The target is a Cro/Cl family transcriptional regulator from Betaproteobacteria, possibly one domain of it.

Target sequence: MQLKEYCAHERGRQRAIAEKIGIAYAYMNQIVTGHRPIPIEYCASIELATDGEVTRQEMRPDDWHKIWPELAG

Starting nanobody, numbered sequentially along the chain: QVQLQESGGGLVQAGGSLRLSCAASGRISSIVTLGWYRQAPGKERELVATIFLLGLINYADSVRGRFTIARDNAKNTVYLQMNSLNPEDTAVYYCNALQEDDSSGGIDAYWGQGTQVTVSS

Folding the sequences together gives this model.
């Protein structure tokens, strides 16, 4: 599912991810609500923090295959 | 702009070893991955190995255990140590860099000109 959708299912999810990956809540909110692709350096950590509910492919649908070619398949 | 210069290719007998080098220059800030791809005659370009800025490494199954990728951040250089080479490893090997654009968050890809590796039986 998309990160914005995941965070909207339950209050506190966004804060929990921010704490797990070690970034400020305000920056996490920019990531969740922004129009830019989710920064590559956080994609794997976010996937792990959501127990795989939000995948790297879902976070970067237009270019994941260039970034993580090992996931093709 | 990022420039990539490969070196270290050549002819080697089966069972032998080669070490490829790729030096990155230019605007190298925000490079998120460096890697090696290869293309054999009549085949599509395929992944060999990638290394992330944070150290995560991935290998194609066909080279796992035989090839090792390493990054020297001080020299902005990536290496591919190729051991136990066989004729199926014969290809042009290309260095690849992915750079994350700070303004858009998109990806810019850069490629070297390639270096030939030929493994004789």
């Amino acid at each position: 599912m998309q990160l914005k959708e995941y965070c909207a299912h339950e209050r506190g999810r966004q804060r929990a991810i921010a704490e797990k990956i070690g970034i400020a809540y305000a920056y996490m909110n920019q990531i969740v609500t922004g129009h830019r692709p989710i920064p590559i350096e956080y994609c794997a950590s976010i996937e792990l923090a959501t127990d795989g509910e939000v995948t790297r492919q879902e976070m970067r649908p237009d270019d994941w295959h260039k970034i993580w070619p090992e996931l093709a398949g | 702009q990022v420039q990539l210069q490969e070196s270290g290719g050549g002819l080697v007998q089966a069972g032998g070893s080669l070490r490829l080098s790729c030096a990155a220059s230019g605007r190298i800030s925000s490079i998120v991955t460096l890697g090696w791809y290869r293309q054999a005659p009549g085949k599509e370009r395929e992944l060999v190995a990638t290394i992330f800025l944070l150290g995560l490494i991935n290998y194609a199954d066909s080279v796992r255990g035989r090839f090792t990728i390493a990054r020297d951040n001080a020299k902005n250089t990536v290496y591919l140590q190729m051991n136990s080479l066989n004729p199926e490893d014969t290809a042009v090997y290309y260095c690849n860099a992915l750079q994350e654009d700070d303004s858009s968050g998109g990806i810019d890809a850069y490629w070297g000109q390639g270096t030939q590796v030929t493994v004789s039986s």

All structures and binding effects here are computed rather than measured, so they may be mistaken.

## Variant 1

Is A109E predicted to bind better than the starting design?

Prediction: Yes, better. The starting design cannot be placed reliably on the target. With the change, the binder has a defined position, and E109 in its CDR3 loop grazes target K66. Attraction between opposite charges may help, though so light a contact explains little. A109E is carried forward.

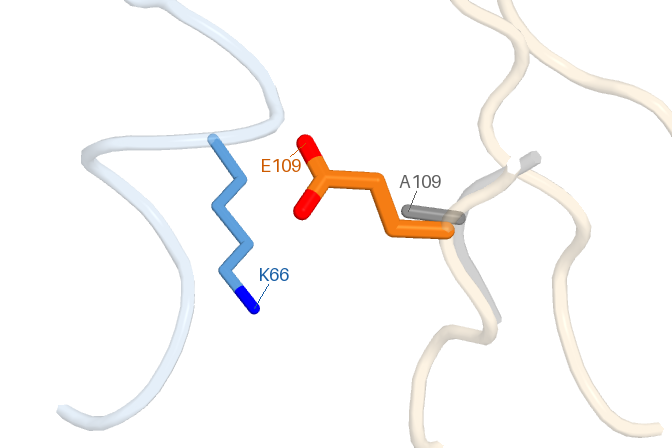
A109E beside target K66, with the old side chain in gray, the new one in orange and the target in blue. Throughout, dashed lines are the polar contacts of just the one model drawn; a bond that most other predictions lack is treated as absent in the text.

## Variant 2

Briefly: V32P/F52G/S104G/I107K and binding?

Prediction: Impairs it greatly, leaving no dependable model of the complex. In the best design so far, binder V32 rests on target I40, F52 on target I40, I67 and W68, and I107 on target D63, K66 and I67. Binder S104 only brushes target R36 and P37. Removing an aromatic ring and adding a charge near this largely hydrophobic patch could both hurt, but the four effects cannot be separated.

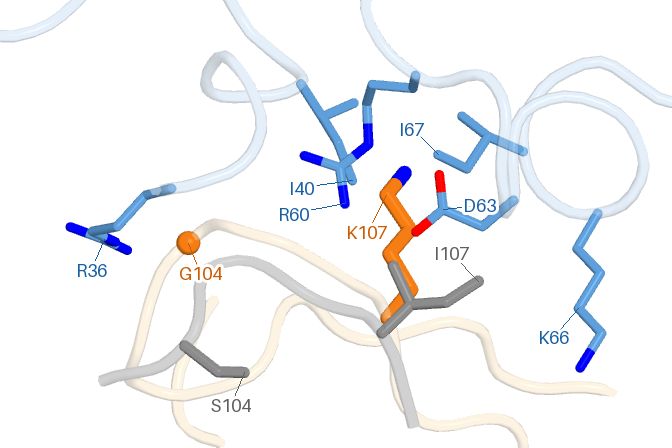
I107K and S104G laid onto the earlier design's pose, with target R36, I40, R60, D63, K66 and I67.

## Variant 3

Say we put V32G/G106P into the binder. Gain, loss, or no real change in binding?

Prediction: A large loss, with no reliable placement. Glycine removes the CDR1 side chain that meets target I40. Binder G106 lightly touches target P37, R60 and D63, and proline there would restrict the CDR3 backbone. Either change could be responsible.

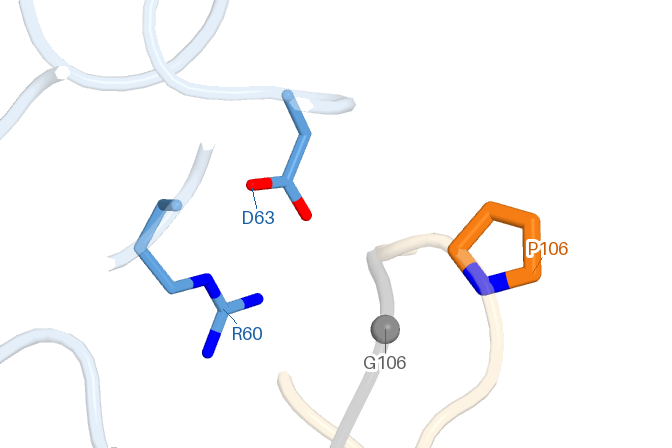
G106P with target R60 and D63.

## Variant 4

Is N58H/G105E expected to beat the best design so far?

Prediction: No, it is worse. In CDR2, H58 still lies against target E70 but lacks the hydrogen bond N58 makes to it. In CDR3, E105 leans on target P37 and gives up the backbone hydrogen bond from G105 to target R60. Binder D102 also loses its backbone bond to target R36, and I107 leaves target I67. The lost bonds probably matter, though neither change is isolated.

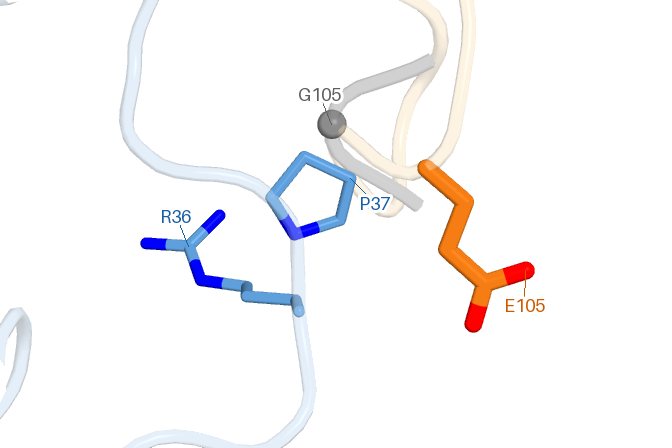
G105E with target R36 and P37.

## Variant 5

What does G105V/I107M do to binding?

Prediction: Impairs it severely, and the binding position becomes uncertain. Branched valine may distort the backbone where G105 bonds to target R60. Methionine is more flexible than I107 and may sit less snugly against target D63, K66 and I67. This pair alone cannot tell us which matters.

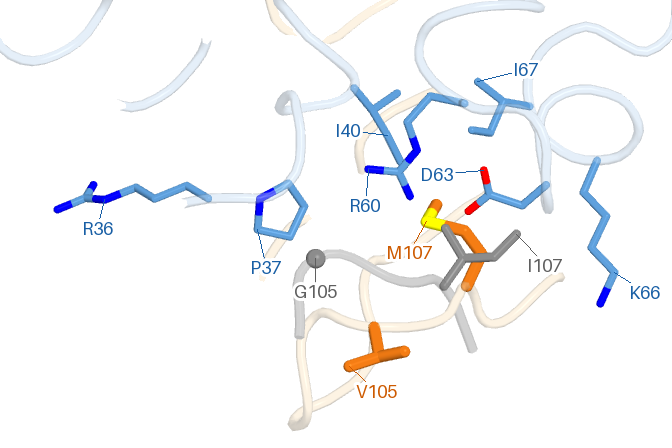
I107M and G105V with target R36, P37, I40, R60, D63, K66 and I67.

## Variant 6

Suppose the binder carries I107H/E109F. Gain, loss, or no real change?

Prediction: A large loss, with no trustworthy pose. Histidine puts a polar ring where I107 meets target D63, K66 and I67, while phenylalanine removes the negative charge near target K66. Both plausibly weaken the hold on the same stretch of target.

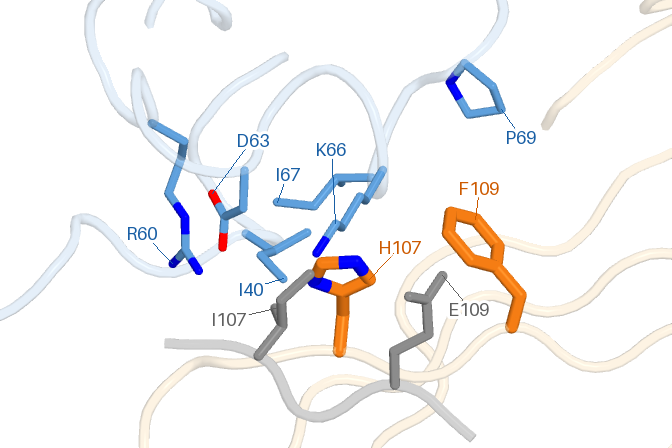
I107H and E109F with target I40, R60, D63, K66, I67 and P69.

## Variant 7

Is T33G/T50D/G105R/I107Y predicted to be the better binder?

Prediction: No, far worse, and it cannot be positioned with confidence. Binder T33 only skims target I67, and T50 has no consistent contact. The other changes add bulk where G105 bonds to target R60 and where I107 rests on target D63, K66 and I67. Crowding or charge repulsion is possible, but no single change can be blamed.

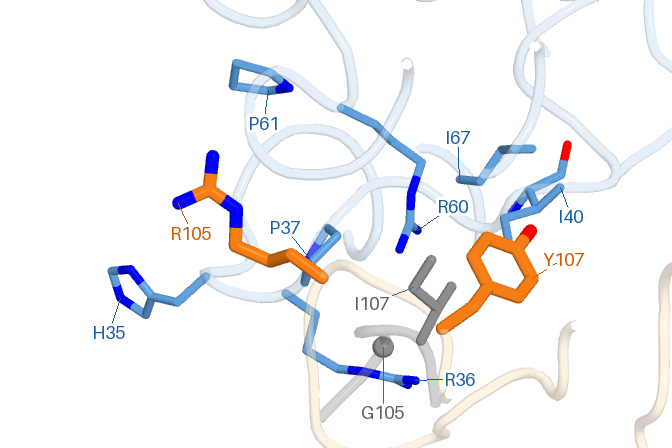
I107Y and G105R laid onto the earlier design's pose, with target H35, R36, P37, I40, R60, P61 and I67.

## Variant 8

Briefly: G105M and binding?

Prediction: Impairs it. M105 keeps the backbone bond to target R60 and adds contact with target R36, P37 and P39, while binder S103 gains a backbone bond to target R36. The contacts therefore do not explain the loss. The loop may depend on glycine's small size or backbone freedom.

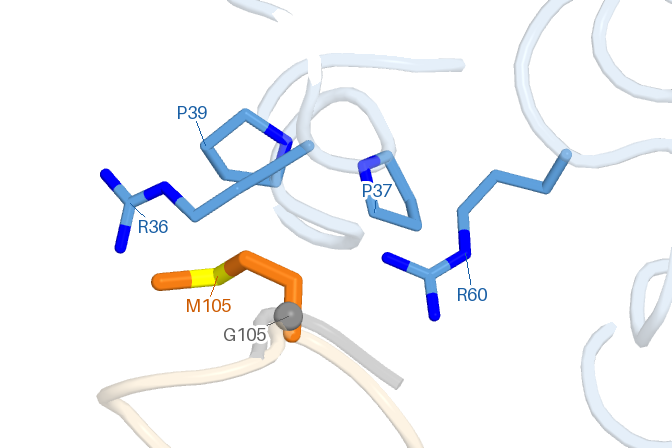
G105M with target R36, P37, P39 and R60.

## Variant 9

Say we introduce V32A. Gain, loss, or no real change?

Prediction: A gain. Like valine, A32 rests on target I40, although binder I107 loses contact with target I67. The smaller side chain may let CDR1 settle more comfortably, but the contacts offer no clear reason. V32A joins A109E in the best design so far.

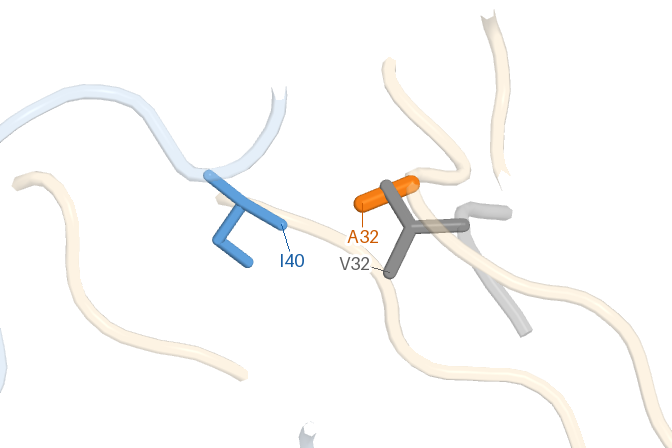
V32A with target I40.

## Variant 10

Is S103R/S104T expected to bind better?

Prediction: Yes, better. Before and after, binder position 103 just brushes target R36, and position 104 brushes target R36 and P37. These contacts do not account for the improvement, and neither change can take the credit alone. Both are carried forward.

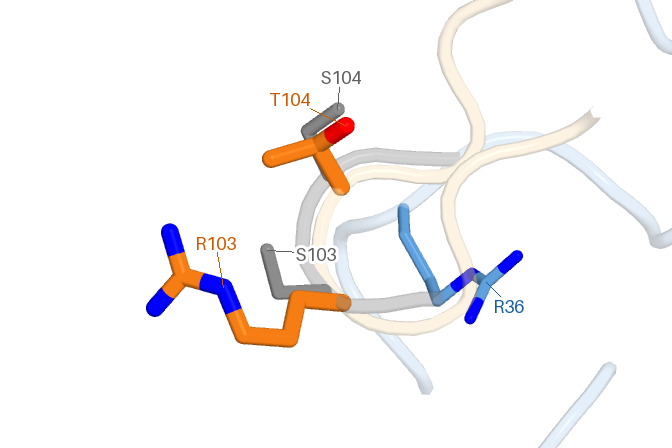
S104T and S103R with target R36.

## Variant 11

How does L34M affect binding?

Prediction: No real effect. Neither leucine nor methionine at this CDR1 position touches the target consistently, and the two are similar in size and hydrophobicity. The best design so far keeps L34.

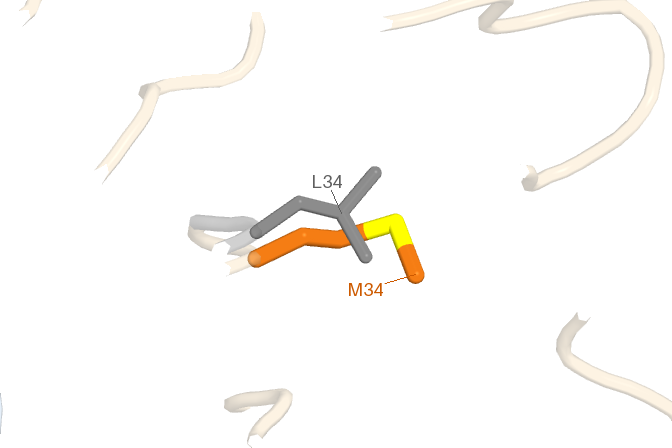
L34M, with no target residue close enough to be drawn.

## Variant 12

Suppose we make E100A/T104W/I107K/E109Q. Gain, loss, or no real change?

Prediction: A large loss, with no credible placement. In CDR3, E100 forms salt bridges with target R36 and R60, lies against target I40 and hydrogen bonds to its backbone. Alanine cannot make those polar links. Meanwhile, I107K and E109Q make the binder more positive near target K66, and T104W adds bulk beside target R36 and P37. Any of these could contribute.

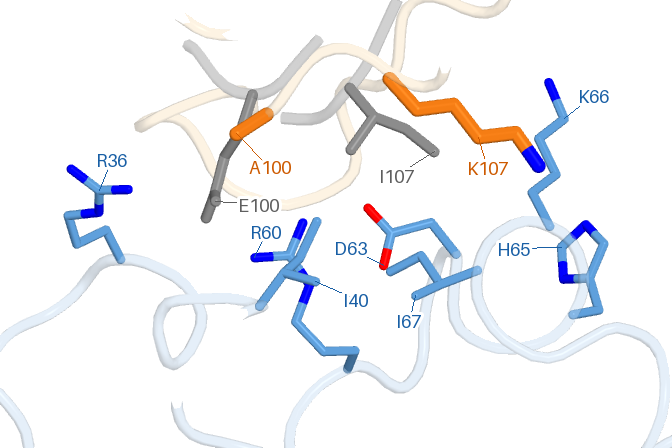
E100A and I107K laid onto the earlier design's pose, with target R36, I40, R60, D63, H65, K66 and I67.

## Variant 13

Is I28T/S29F/S30G/L54G predicted to improve on the best design so far?

Prediction: Yes, it is better. The three CDR1 positions have no lasting target contact before or after. In CDR2, L54 lies against target E41, whereas G54 hardly reaches it and neighbouring L53 takes up the contact. The loop may fit better this way, though the gain cannot be assigned to one change. All four are kept.

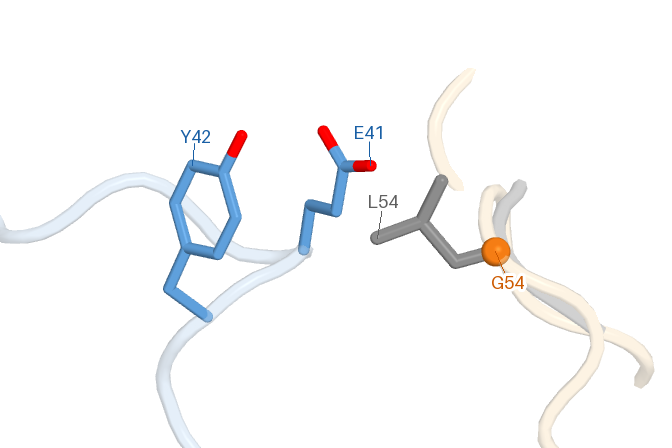
L54G with target E41 and Y42.

## Variant 14

Briefly: E100D and binding?

Prediction: Impairs it greatly. D100 keeps the salt bridge to target R60, along with the contact and backbone hydrogen bond to target I40. It loses the salt bridge to target R36 and the contact with target P39. Aspartate has the same charge but is one carbon shorter, which suggests that spanning both arginines takes glutamate's reach.

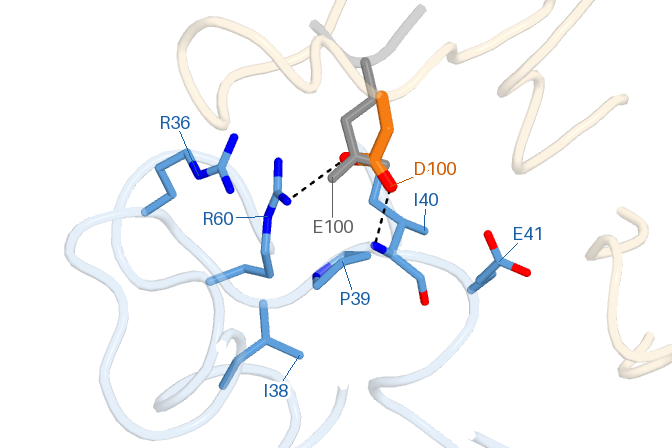
E100D with target R36, I38, P39, I40, E41 and R60.

## Variant 15

Say we try F52L. Gain, loss, or no real change?

Prediction: A loss. In CDR2, F52 covers target I40, I67 and W68. Leucine only grazes I40 and W68 and misses I67, and binder N58 loses its hydrogen bond to target E70. Hydrophobicity alone seems insufficient without the breadth of the ring.

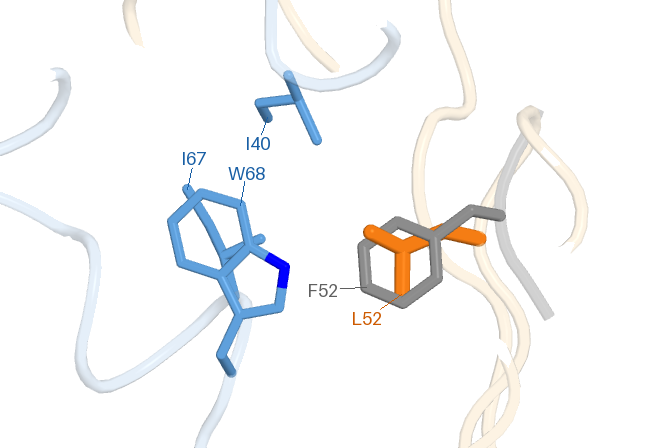
F52L with target I40, I67 and W68.

## Variant 16

Is F52N expected to be the better binder?

Prediction: No, worse. Of the ring's contacts with target I40, I67 and W68, asparagine retains only a faint touch on W68. Since nonpolar leucine also falls short, poor filling of the patch is the likely common cause.

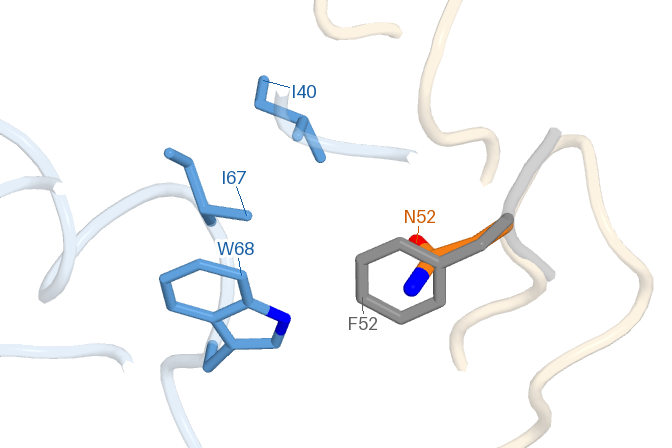
F52N with target I40, I67 and W68.

## Variant 17

What does L56F/I107L do to binding?

Prediction: Impairs it severely. In CDR2, F56 loses the light contact L56 has with target A44. In CDR3, L107 keeps target D63 but trades K66 for I40 and I67. The new hydrophobic contacts apparently do not compensate, though the damage could come from either change.

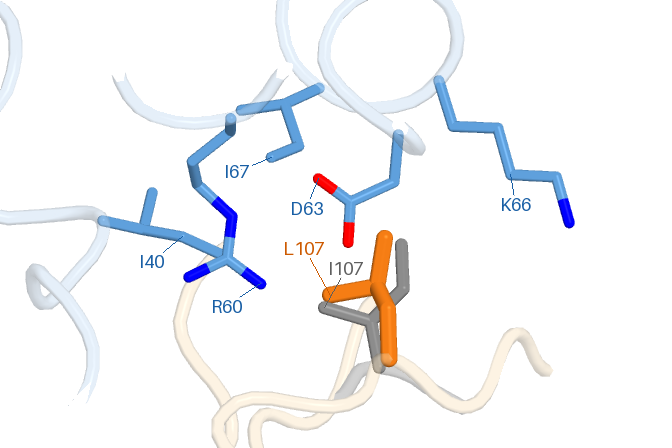
I107L with target I40, R60, D63, K66 and I67.

## Variant 18

Suppose the binder carries G105Y. Gain, loss, or no real change?

Prediction: A loss. Y105 keeps the backbone bond to target R60 and lies across target R36, P37 and P39, and binder R103 gains a backbone bond to R36. However, target R36 loses its salt bridge with binder E100 and its backbone bond with D102, and binder L53 leaves target E41. The ring appears to make its contacts at its neighbours' expense.

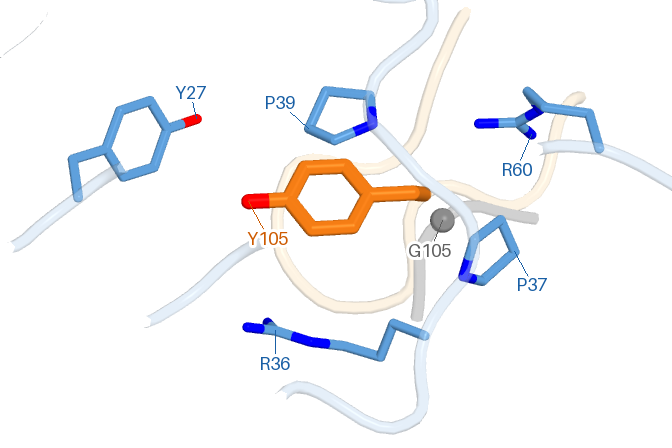
G105Y with target Y27, R36, P37, P39 and R60.

## Variant 19

Is G105V predicted to bind better than the best design so far?

Prediction: No, far worse. V105 merely brushes target P37, the backbone bond to target R60 disappears, and binder E100 loses its salt bridge to target R36. Methionine and tyrosine keep the R60 bond and cost less. Together, these results suggest that the loop accommodates side chains poorly here, and branched valine especially so.

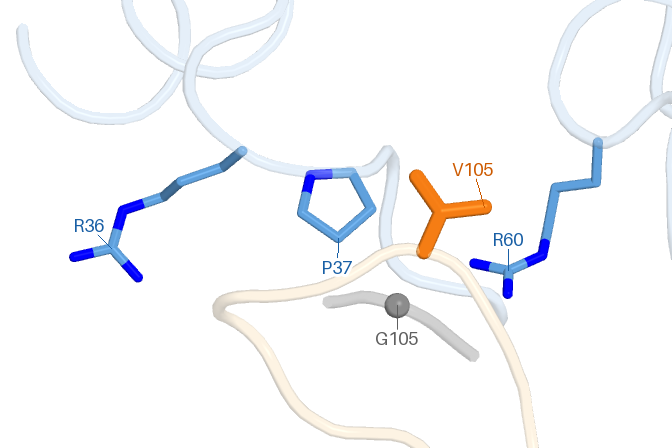
G105V with target R36, P37 and R60.

## The resulting design

The best design overall is variant 13, which carries I28T/S29F/S30G/V32A/L54G/S103R/S104T/A109E. It is predicted to bind far better than the start, with a confidently modelled interface.

Final sequence: QVQLQESGGGLVQAGGSLRLSCAASGRTFGIATLGWYRQAPGKERELVATIFLGGLINYADSVRGRFTIARDNAKNTVYLQMNSLNPEDTAVYYCNALQEDDRTGGIDEYWGQGTQVTVSS

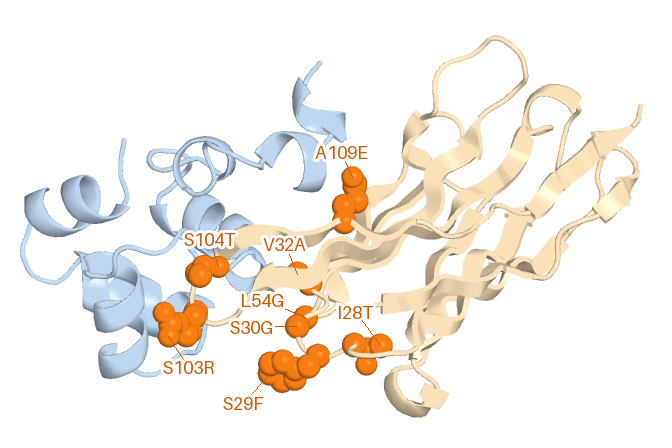
The final complex, with the target in pale blue, the binder in pale orange and side chains that differ from the start as orange spheres.

## What this target wants

The predictions favor a glutamate at binder position 100, long enough to bridge target R36 and R60 while bonding to the backbone of target I40. Backbone bonds from binder D102 to R36 and from G105 to R60 support it, and glycine outperforms every replacement tested alone at 105.

On the hydrophobic patch of target I40, I67 and W68, they favor a broad aromatic ring at binder position 52, with a small alanine at 32 beside I40. Around target K66, they favor an acid at binder position 109, which forms a salt bridge in the final model. Isoleucine at 107, against target D63 and K66, also looks worth keeping, although it is only ever changed alongside other residues.

Binder N58 hydrogen bonds to target E70, L47 rests on target P69, L53 on target E41, and L98 on target K66 and I67. None of these is tested alone.

The predictions argue against shortening E100, shrinking F52 or adding a side chain at 105, even one that makes extra contacts.